# Antibody mutations against the RCK N-terminal domain of a probable potassium channel

An arginine on one of the target's strands lay within the binding site, paired with an antibody glutamate and flanked by hydrophobic and aromatic side chains. The target was the RCK N-terminal domain of probable potassium channel protein 2 from Methanocaldococcus jannaschii.

Target sequence: KDHYIICGYGRLGKVVGEKFIEENIPFIAIDINEDVLKEEYEKYPDKFLYIVGDAKKEEVLKKAKIDKAKGLIATLPSDADNVFLTLTARELNPNILITAKADEKEAIRKLKIAGANRVVS

Starting antibody Fv: VH: EVQLVQSGAEVKKPGSSVKVSCKASGYSFIISIISWVRQAPGQGLEWMGEIEVVFDLKYYAQKFQGRVTITADESTSTAYMELSSLRSEDTAVYYCARISDDDNTAFDYWGQGTLVTVSS VL: NFMLTQPHSVSESPGKTVTISCTRSSGSISSQSVQWYQQRPGSAPTTVIYRNDERPSGVPDRFSGSIDSSSNSASLTISGLKTEDEADYYCQSFDGMSFSTVFGGGTKLTVL

A model of the two together, with the target as the first chain:
Amino acid sequence: KDHYIICGYGRLGKVVGEKFIEENIPFIAIDINEDVLKEEYEKYPDKFLYIVGDAKKEEVLKKAKIDKAKGLIATLPSDADNVFLTLTARELNPNILITAKADEKEAIRKLKIAGANRVVS
Amino acid sequence: EVQLVQSGAEVKKPGSSVKVSCKASGYSFIISIISWVRQAPGQGLEWMGEIEVVFDLKYYAQKFQGRVTITADESTSTAYMELSSLRSEDTAVYYCARISDDDNTAFDYWGQGTLVTVSS
Amino acid sequence: NFMLTQPHSVSESPGKTVTISCTRSSGSISSQSVQWYQQRPGSAPTTVIYRNDERPSGVPDRFSGSIDSSSNSASLTISGLKTEDEADYYCQSFDGMSFSTVFGGGTKLTVL
């Protein structure tokens, strides 16, 4: 409740997650790669919560309690995946703060249309 | 209790720059989105730009693009707005304001305002 | 960016009802939330309505907000007017295409 969801625990996701750990900001990380999540869990077992799964899937976002979440960070490797994730997340929670990563300039506009509040490139 | 406390009033000459600070307390600054809004005497509110602190992500109003720089210092929980090439029409009260936790487009807390006077 | 247009001033007697309009120039008023701020002379603005029609804690229920898609406008309605309601009122919305905040021009409310 009142937590963040970090979708994709690669370079950007990990930087944000570790800042949140330092500041005691609650979050749940989602990644399809269990090894990346387990490695972080071993460093911060009392603070790092995670779900192994595809963040584009509605059932995974619901398991992360997106309806109670304060913010979501869409940092999947693919711009197309971040657009789809953003659309799905906005449908499930109209008020959530969505900050999404874009690698291509074209994706920025698509993320805005999909419902991202902010875009990081 | 959330507070935004701004630096004091300034008198500046045309062509110079001003840097206004906004110190946040009562919440975790890293998750803040801080906007800067100004108000010329007898005029309305004018949005200048904002920063999402965790990403150092900045957006500027087109009118101020190239003259305004918004920054944040996480270690002091302080946001800054610097306006360069000042003109007499830049005389205004400058506010910082925080984007609400409940709505990502609404402001919930405002600083007390900083009067910047530009005169020769 | 779109513009938000408000009447320059409105006036009404204590106890009566006033409505302040906020008309969006392009794109739909419903595409983003509309907020309303009250500003008394010499003071910072304070929020009286957010998310179109929600009141922050401490704001009396005589303040209400609404959206009219047919006129592409938002409205702030203040019933049971009190002299303390005399202030400037600003509507505000967000431009999702430029990631910018847009304020209306402001309305001076006089309570006579």
């Amino acid at each position: 409740k009142d937590h963040y969801i970090i979708c994709g625990y690669g370079r950007l996701g990990k930087v944000v997650g570790e800042k949140f750990i330092e500041e005691n900001i609650p979050f749940i990380a989602i990644d399809i790669n269990e090894d990346v999540l387990k490695e972080e869990y071993e460093k911060y077992p009392d603070k790092f919560l995670y779900i192994v799964g595809d963040a584009k899937k509605e059932e995974v976002l619901k398991k992360a309690k997106i309806d109670k979440a304060k913010g979501l960070i869409a940092t999947l490797p693919s711009d197309a995946d971040n657009v789809f994730l953003t659309l799905t997340a906005r449908e499930l929670n109209p008020n959530i703060l969505i900050t999404a990563k874009a690698d291509e300039k074209e994706a920025i506009r698509k993320l805005k249309i999909a419902g991202a509040n902010r875009v990081v490139s | 209790e959330v507070q935004l406390v701004q630096s004091g009033a300034e008198v500046k000459k045309p062509g110079s720059s001003v840097k206004v600070s906004c110190k946040a307390s009562g919440y975790s600054f890293i998750i803040s989105i801080i906007s800067w809004v100004r108000q010329a005497p007898g005029q309305g509110l004018e949005w200048m730009g904002e920063i999402e602190v965790v990403f150092d992500l900045k957006y500027y109003a087109q009118k101020f693009q190239g003259r305004v720089t918004i920054t944040a210092d996480e270690s002091t929980s302080t946001a800054y707005m610097e306006l360069s090439s000042l003109r007499s029409e830049d005389t205004a009260v400058y506010y910082c304001a925080r984007i609400s936790d409940d709505d990502n487009t609404a402001f919930d807390y405002w600083g007390q305002g900083t009067l910047v006077t530009v005169s020769s | 960016n779109f513009m938000l247009t408000q009447p320059h001033s409105v006036s009404e007697s204590p106890g009566k009802t006033v409505t302040i309009s906020c008309t969006r120039s392009s794109g739909s008023i419903s595409s983003q939330s509309v907020q309303w701020y009250q500003q008394r002379p010499g003071s910072a603005p304070t929020t009286v309505i957010y998310r179109n029609d929600e009141r922050p804690s401490g704001v009396p229920d005589r303040f209400s907000g609404s959206i009219d898609s047919s006129s592409n406008s938002a409205s702030l309605t203040i019933s049971g007017l009190k002299t303390e309601d005399e202030a400037d009122y600003y509507c505000q919305s967000f431009d999702g295409m430029s990631f910018s905040t847009v304020f209306g021009g402001g309305t001076k409310l006089t309570v006579l």

All structures and all effects on binding were computed, not measured. Antibody residues carry a VH or VL label and are numbered sequentially along each chain; unlabelled residues belong to the target.

## Round 1: VH I33D

Aspartate replaced VH I33, a CDR-H1 residue that rested against L97 and R118. Computed binding fell sharply, and the starting design stayed. The variant could not be placed reliably, but burying a charge beside L97 was a plausible cause.

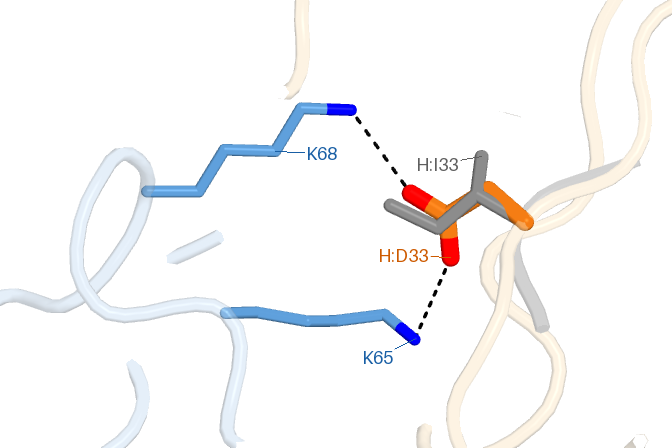
VH I33D near target K65 and K68, with the previous antibody laid onto the new pose, the old side chain gray, the new one orange and target residues blue. Each close-up shows one of several predicted models, with close polar atoms joined by dashes; the text follows the consensus of the predictions, so the two can differ.

## Round 2: VL F99L

VL F99 in CDR-L3, which lay against K112, N117 and V119, became leucine. This sent computed binding far below that of the start. No dependable pose emerged, so the idea that leucine could not fill the ring's space remained an inference.

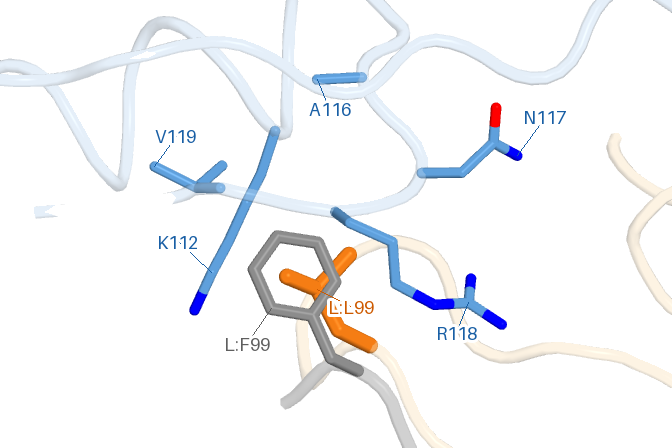
VL F99L with target K112 and A116 through V119.

## Round 3: VH V54I, VL F94W and VL G96Q

Three mutations came together. In CDR-H2, VH V54, which touched V16, became isoleucine. In CDR-L3, VL F94, which grazed N117 and R118, became tryptophan, and VL G96, just within reach of K112, became glutamine. Computed binding went up greatly, making this the best design so far.

VH I54 met K19 and F20 on a target helix, although VH I31 lost F20. VL W94 leaned on R118, and VL Q96 hydrogen-bonded to the backbone of K112 and A116. The larger side chains probably closed gaps, but their shares of the gain could not be separated.

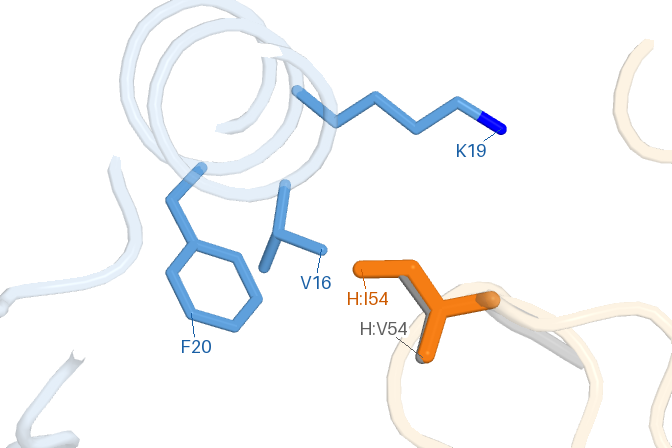
VH V54I with target V16, K19 and F20.

## Round 4: VH E52Y

Tyrosine took the place of VH E52, a CDR-H2 residue hydrogen-bonded to T99. Computed binding edged up, and the mutation was carried forward.

The ring gave up that bond and lay across L97, T99 and R118, while VH I31 lost I25 and VH I33 lost R118. An uncharged residue may have suited this partly hydrophobic surface just enough to outweigh the losses.

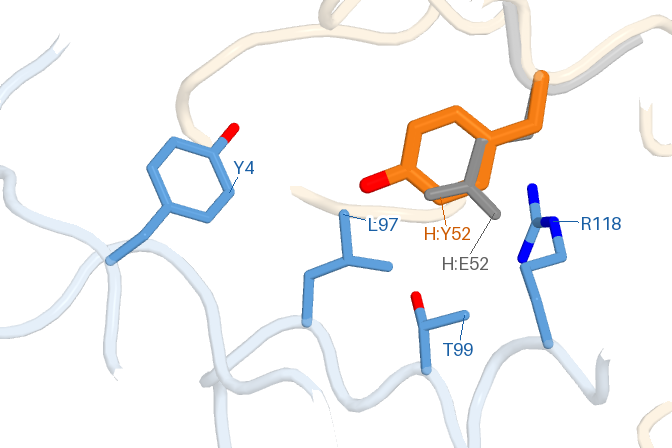
VH E52Y with target Y4, L97, T99 and R118.

## Round 5: VL F99W

VL F99, by then touching K112, N117, R118 and V119, was enlarged to tryptophan. Computed binding went down, so phenylalanine stayed.

The indole reached I108 and hydrogen-bonded to the backbone of A116 and N117, but left R118. Elsewhere, VH I31 traded Y4 for F20 and I25, and VH L57 lost V119. The bulkier ring may have shifted the fit at a cost its new bonds could not repay.

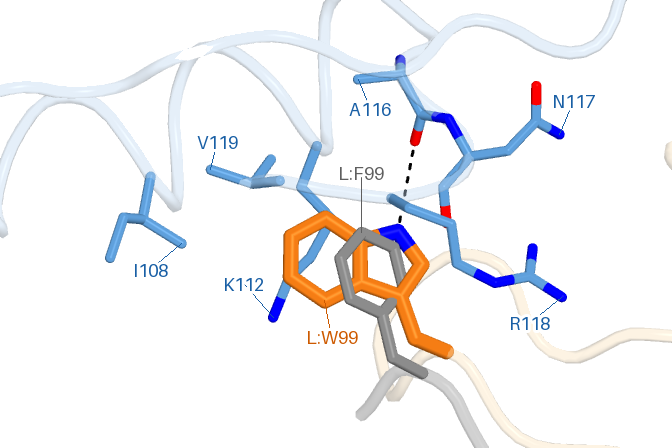
VL F99W with target I108, K112 and A116 through V119.

## Round 6: VL M97V

Valine replaced VL M97 in CDR-L3, which met K112 through side-chain packing and a hydrogen bond from its own backbone. Computed binding held about level, and methionine was kept. Valine preserved only the hydrogen bond, suggesting that the packing added little.

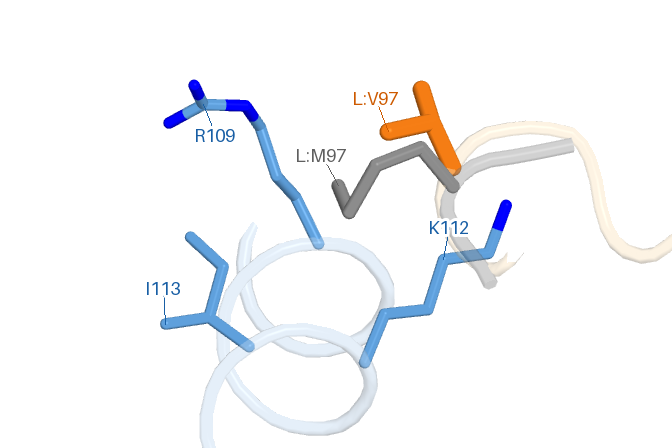
VL M97V with target R109, K112 and I113.

## Round 7: VL F99L

Leucine was tried at VL F99 in the round 4 design, where the ring spanned K112 and N117 through V119. Computed binding dropped, and the mutation was set aside.

Leucine reached only K112. VH I33 regained R118, but VH L57 lost V119. The smaller, branched side chain apparently could not bridge helix and strand as the flat ring had.

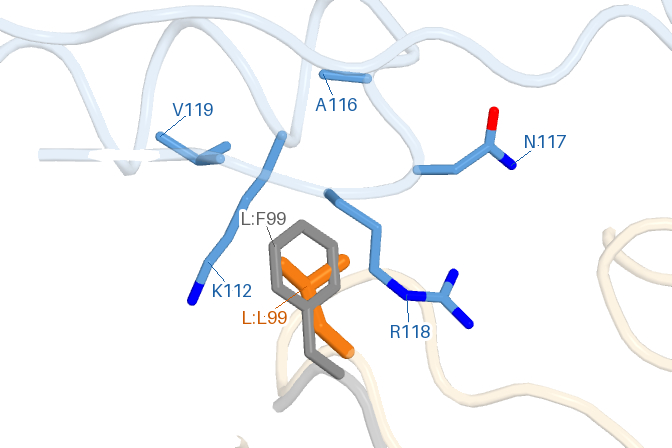
VL F99L beside target K112, A116, N117, R118 and V119.

## Round 8: VH L57Q, VL R51S and VL F99Y

VH L57 in CDR-H2, lying against R118 and V119, became glutamine. VL R51 in CDR-L2, which brushed N95, became serine, and VL F99, over K112 and N117 through V119, became tyrosine. Together they lowered computed binding, and none was kept.

VH Q57 moved to V120 and bonded to the backbone of S121, while VL S51 made no lasting contact. VL Y99 kept the ring's partners and added a hydrogen bond to the A116 backbone. Lost hydrophobic cover on the strand may have hurt, but no single mutation could be blamed.

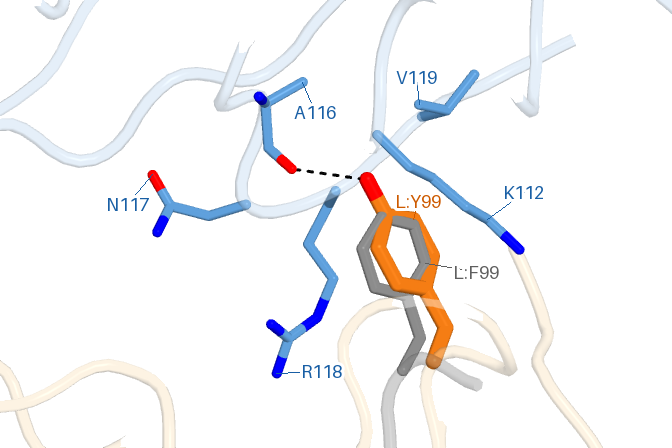
VL F99Y with target K112 and A116 through V119.

## Round 9: VH Y52Q

VH Y52, whose ring covered L97, T99 and R118, was changed to glutamine. Computed binding rose, and this became the best design so far.

Glutamine restored the hydrogen bond to T99, and VH I30 gained contact with F20. One reading fitted all three residues tried here: the position preferred a neutral side chain, and better still a slim one that bonded to T99.

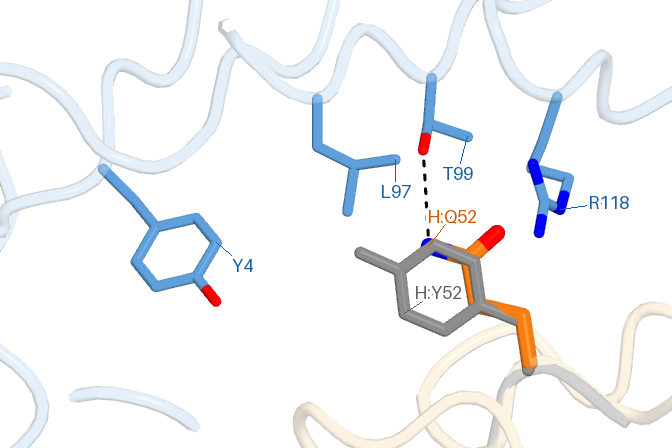
VH Y52Q with target Y4, L97, T99 and R118.

## Round 10: VH I31W, VH I33Q and VH L57M

In CDR-H1, VH I31, which touched Y4, became tryptophan, and VH I33, which touched L97, became glutamine. VH L57, stretched along R118 through V120, became methionine. The result was a steep fall in computed binding, and the round 9 design stayed.

VH W31 bonded to Y4 and reached F20 and I73. VH Q33 exchanged L97 for a hydrogen bond to R118, VH M57 held only V120, and VH Q52 lost its bond to T99. As in round 1, a polar residue at VH 33 accompanied a large loss, although the other mutations could have been responsible here.

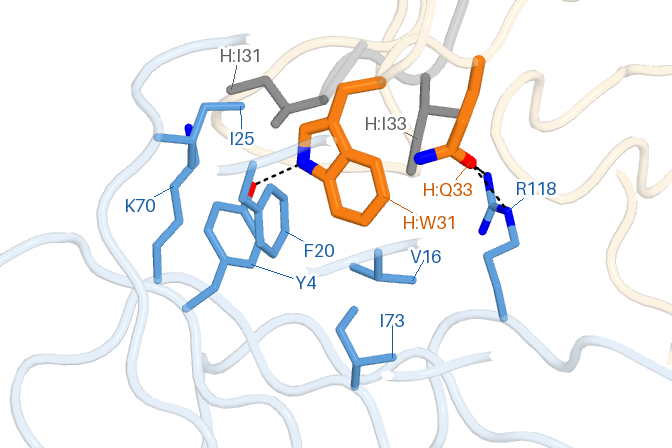
VH I31W and VH I33Q with target residues including Y4, F20, I73 and R118.

## Round 11: VL F99L

In the round 9 design, VL F99 still contacted K112 and N117 through V119 when leucine replaced it. Computed binding went down again, and the ring was retained.

Only the K112 contact survived, and nearby VL M97 lost R109 and I113. The preference for phenylalanine thus held in three backgrounds, probably because of its reach to the strand.

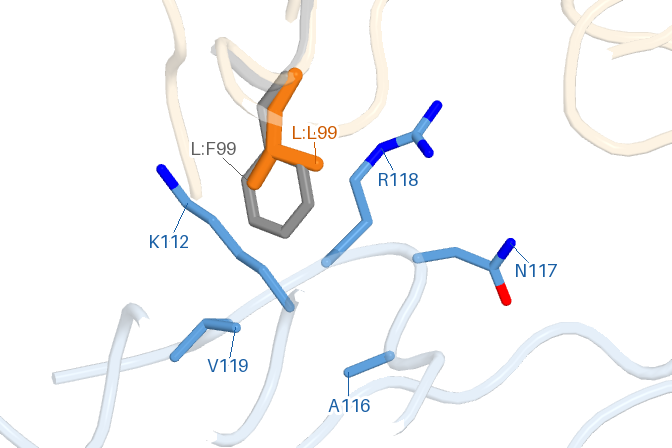
VL F99L shown against target K112 and A116 through V119.

## Round 12: VL M97D

VL M97, now resting on R109, K112 and I113 with its backbone bonded to K112, became aspartate. There was little change in computed binding, and the mutation was not adopted.

The backbone bond persisted, while the packing and a separate salt bridge from VH D101 to K70 disappeared. Despite its basic neighbours, the new aspartate formed no salt bridge, perhaps because it faced solvent.

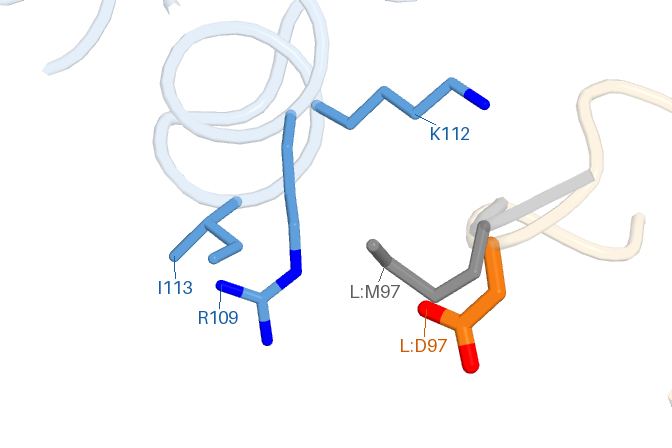
VL M97D with target R109, K112 and I113.

## Round 13: VL S98P

Proline replaced VL S98, a CDR-L3 residue in marginal contact with K112. Computed binding was essentially unmoved, so serine stayed. Proline found no stable partner, and VL Q96 gained a bond from its backbone to K112. VH I30 and VH I54 lost some packing, so the contacts did not fully explain the even result.

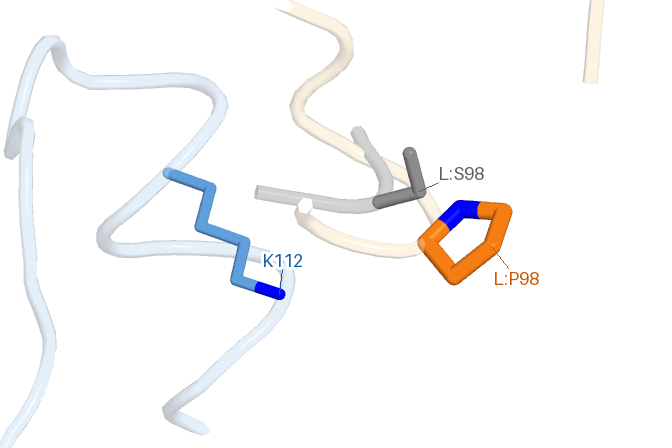
VL S98P with target K112.

## Round 14: VL M97L

VL M97, against R109, K112 and I113, was changed to leucine. This left computed binding about where it was, and methionine remained. Like valine and aspartate, leucine kept just the backbone bond to K112, implying that the side chain mattered little.

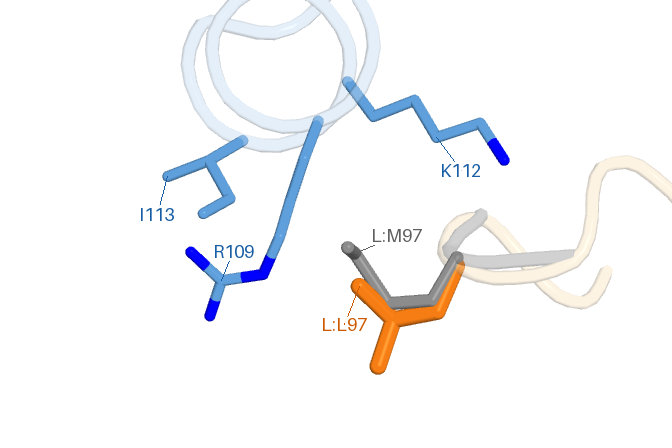
VL M97L with target R109, K112 and I113.

## Round 15: VH Y59D

VH Y59 in CDR-H2, which flanked R118 and hydrogen-bonded to the V119 backbone, became aspartate. Computed binding slipped slightly, and tyrosine was kept.

Aspartate only skimmed R118 and lost the V119 bond, while VH I30 and VH I54 shed some contacts. It was probably too short to turn its charge into a salt bridge.

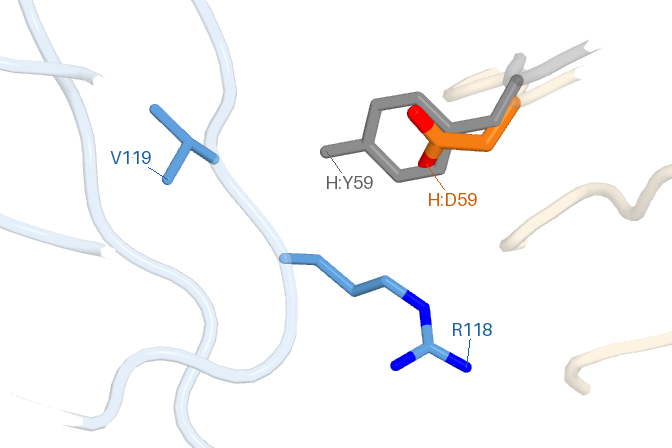
VH Y59D with target R118 and V119.

## The resulting design: VH E52Q, VH V54I, VL F94W and VL G96Q

The round 9 design was the best overall, with computed binding far above the start and a confidently predicted interface.

Final sequences: VH: EVQLVQSGAEVKKPGSSVKVSCKASGYSFIISIISWVRQAPGQGLEWMGEIQVIFDLKYYAQKFQGRVTITADESTSTAYMELSSLRSEDTAVYYCARISDDDNTAFDYWGQGTLVTVSS VL: NFMLTQPHSVSESPGKTVTISCTRSSGSISSQSVQWYQQRPGSAPTTVIYRNDERPSGVPDRFSGSIDSSSNSASLTISGLKTEDEADYYCQSWDQMSFSTVFGGGTKLTVL

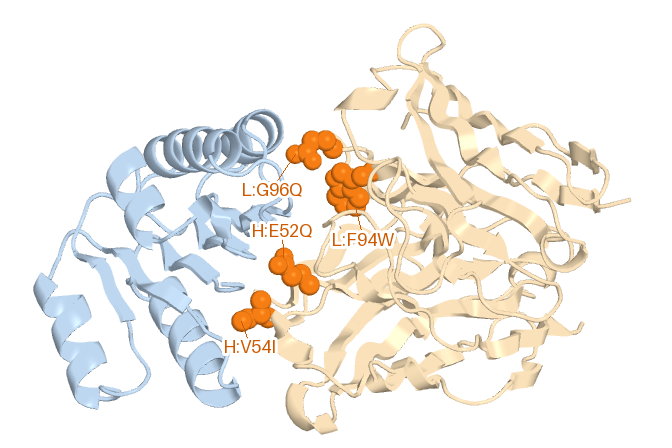
The final complex, with the target pale blue, the antibody pale orange and side chains that differ from the start as orange spheres.

## What the predictions favored

The predictions favored an antibody that surrounded R118, with a salt bridge from VH E50 and packing from VH L57, VH Y59, VL W94 and VL F99. Phenylalanine suited VL 99 better than leucine or tryptophan. Hydrophobic residues covered the adjoining surface: VH I33 on L97, VH I54 along the helix bearing V16 and F20, and VH F55 among L12, V16, I73, T99 and V120. Neutral glutamine served best at VH 52, bonding to T99. VL Q96 bonded to the target backbone, though it was tested only together with VH I54 and VL W94.

VL 97 and VL 98 tolerated the substitutions tried, without gain. The predictions argued against a charge at VH 33, resizing the ring at VL 99 and, more mildly, replacing VH Y59 with aspartate. Variants that gained hydrogen bonds while giving up packing on L97 or the R118 strand generally had lower computed binding, with glutamine at VH 52 the exception.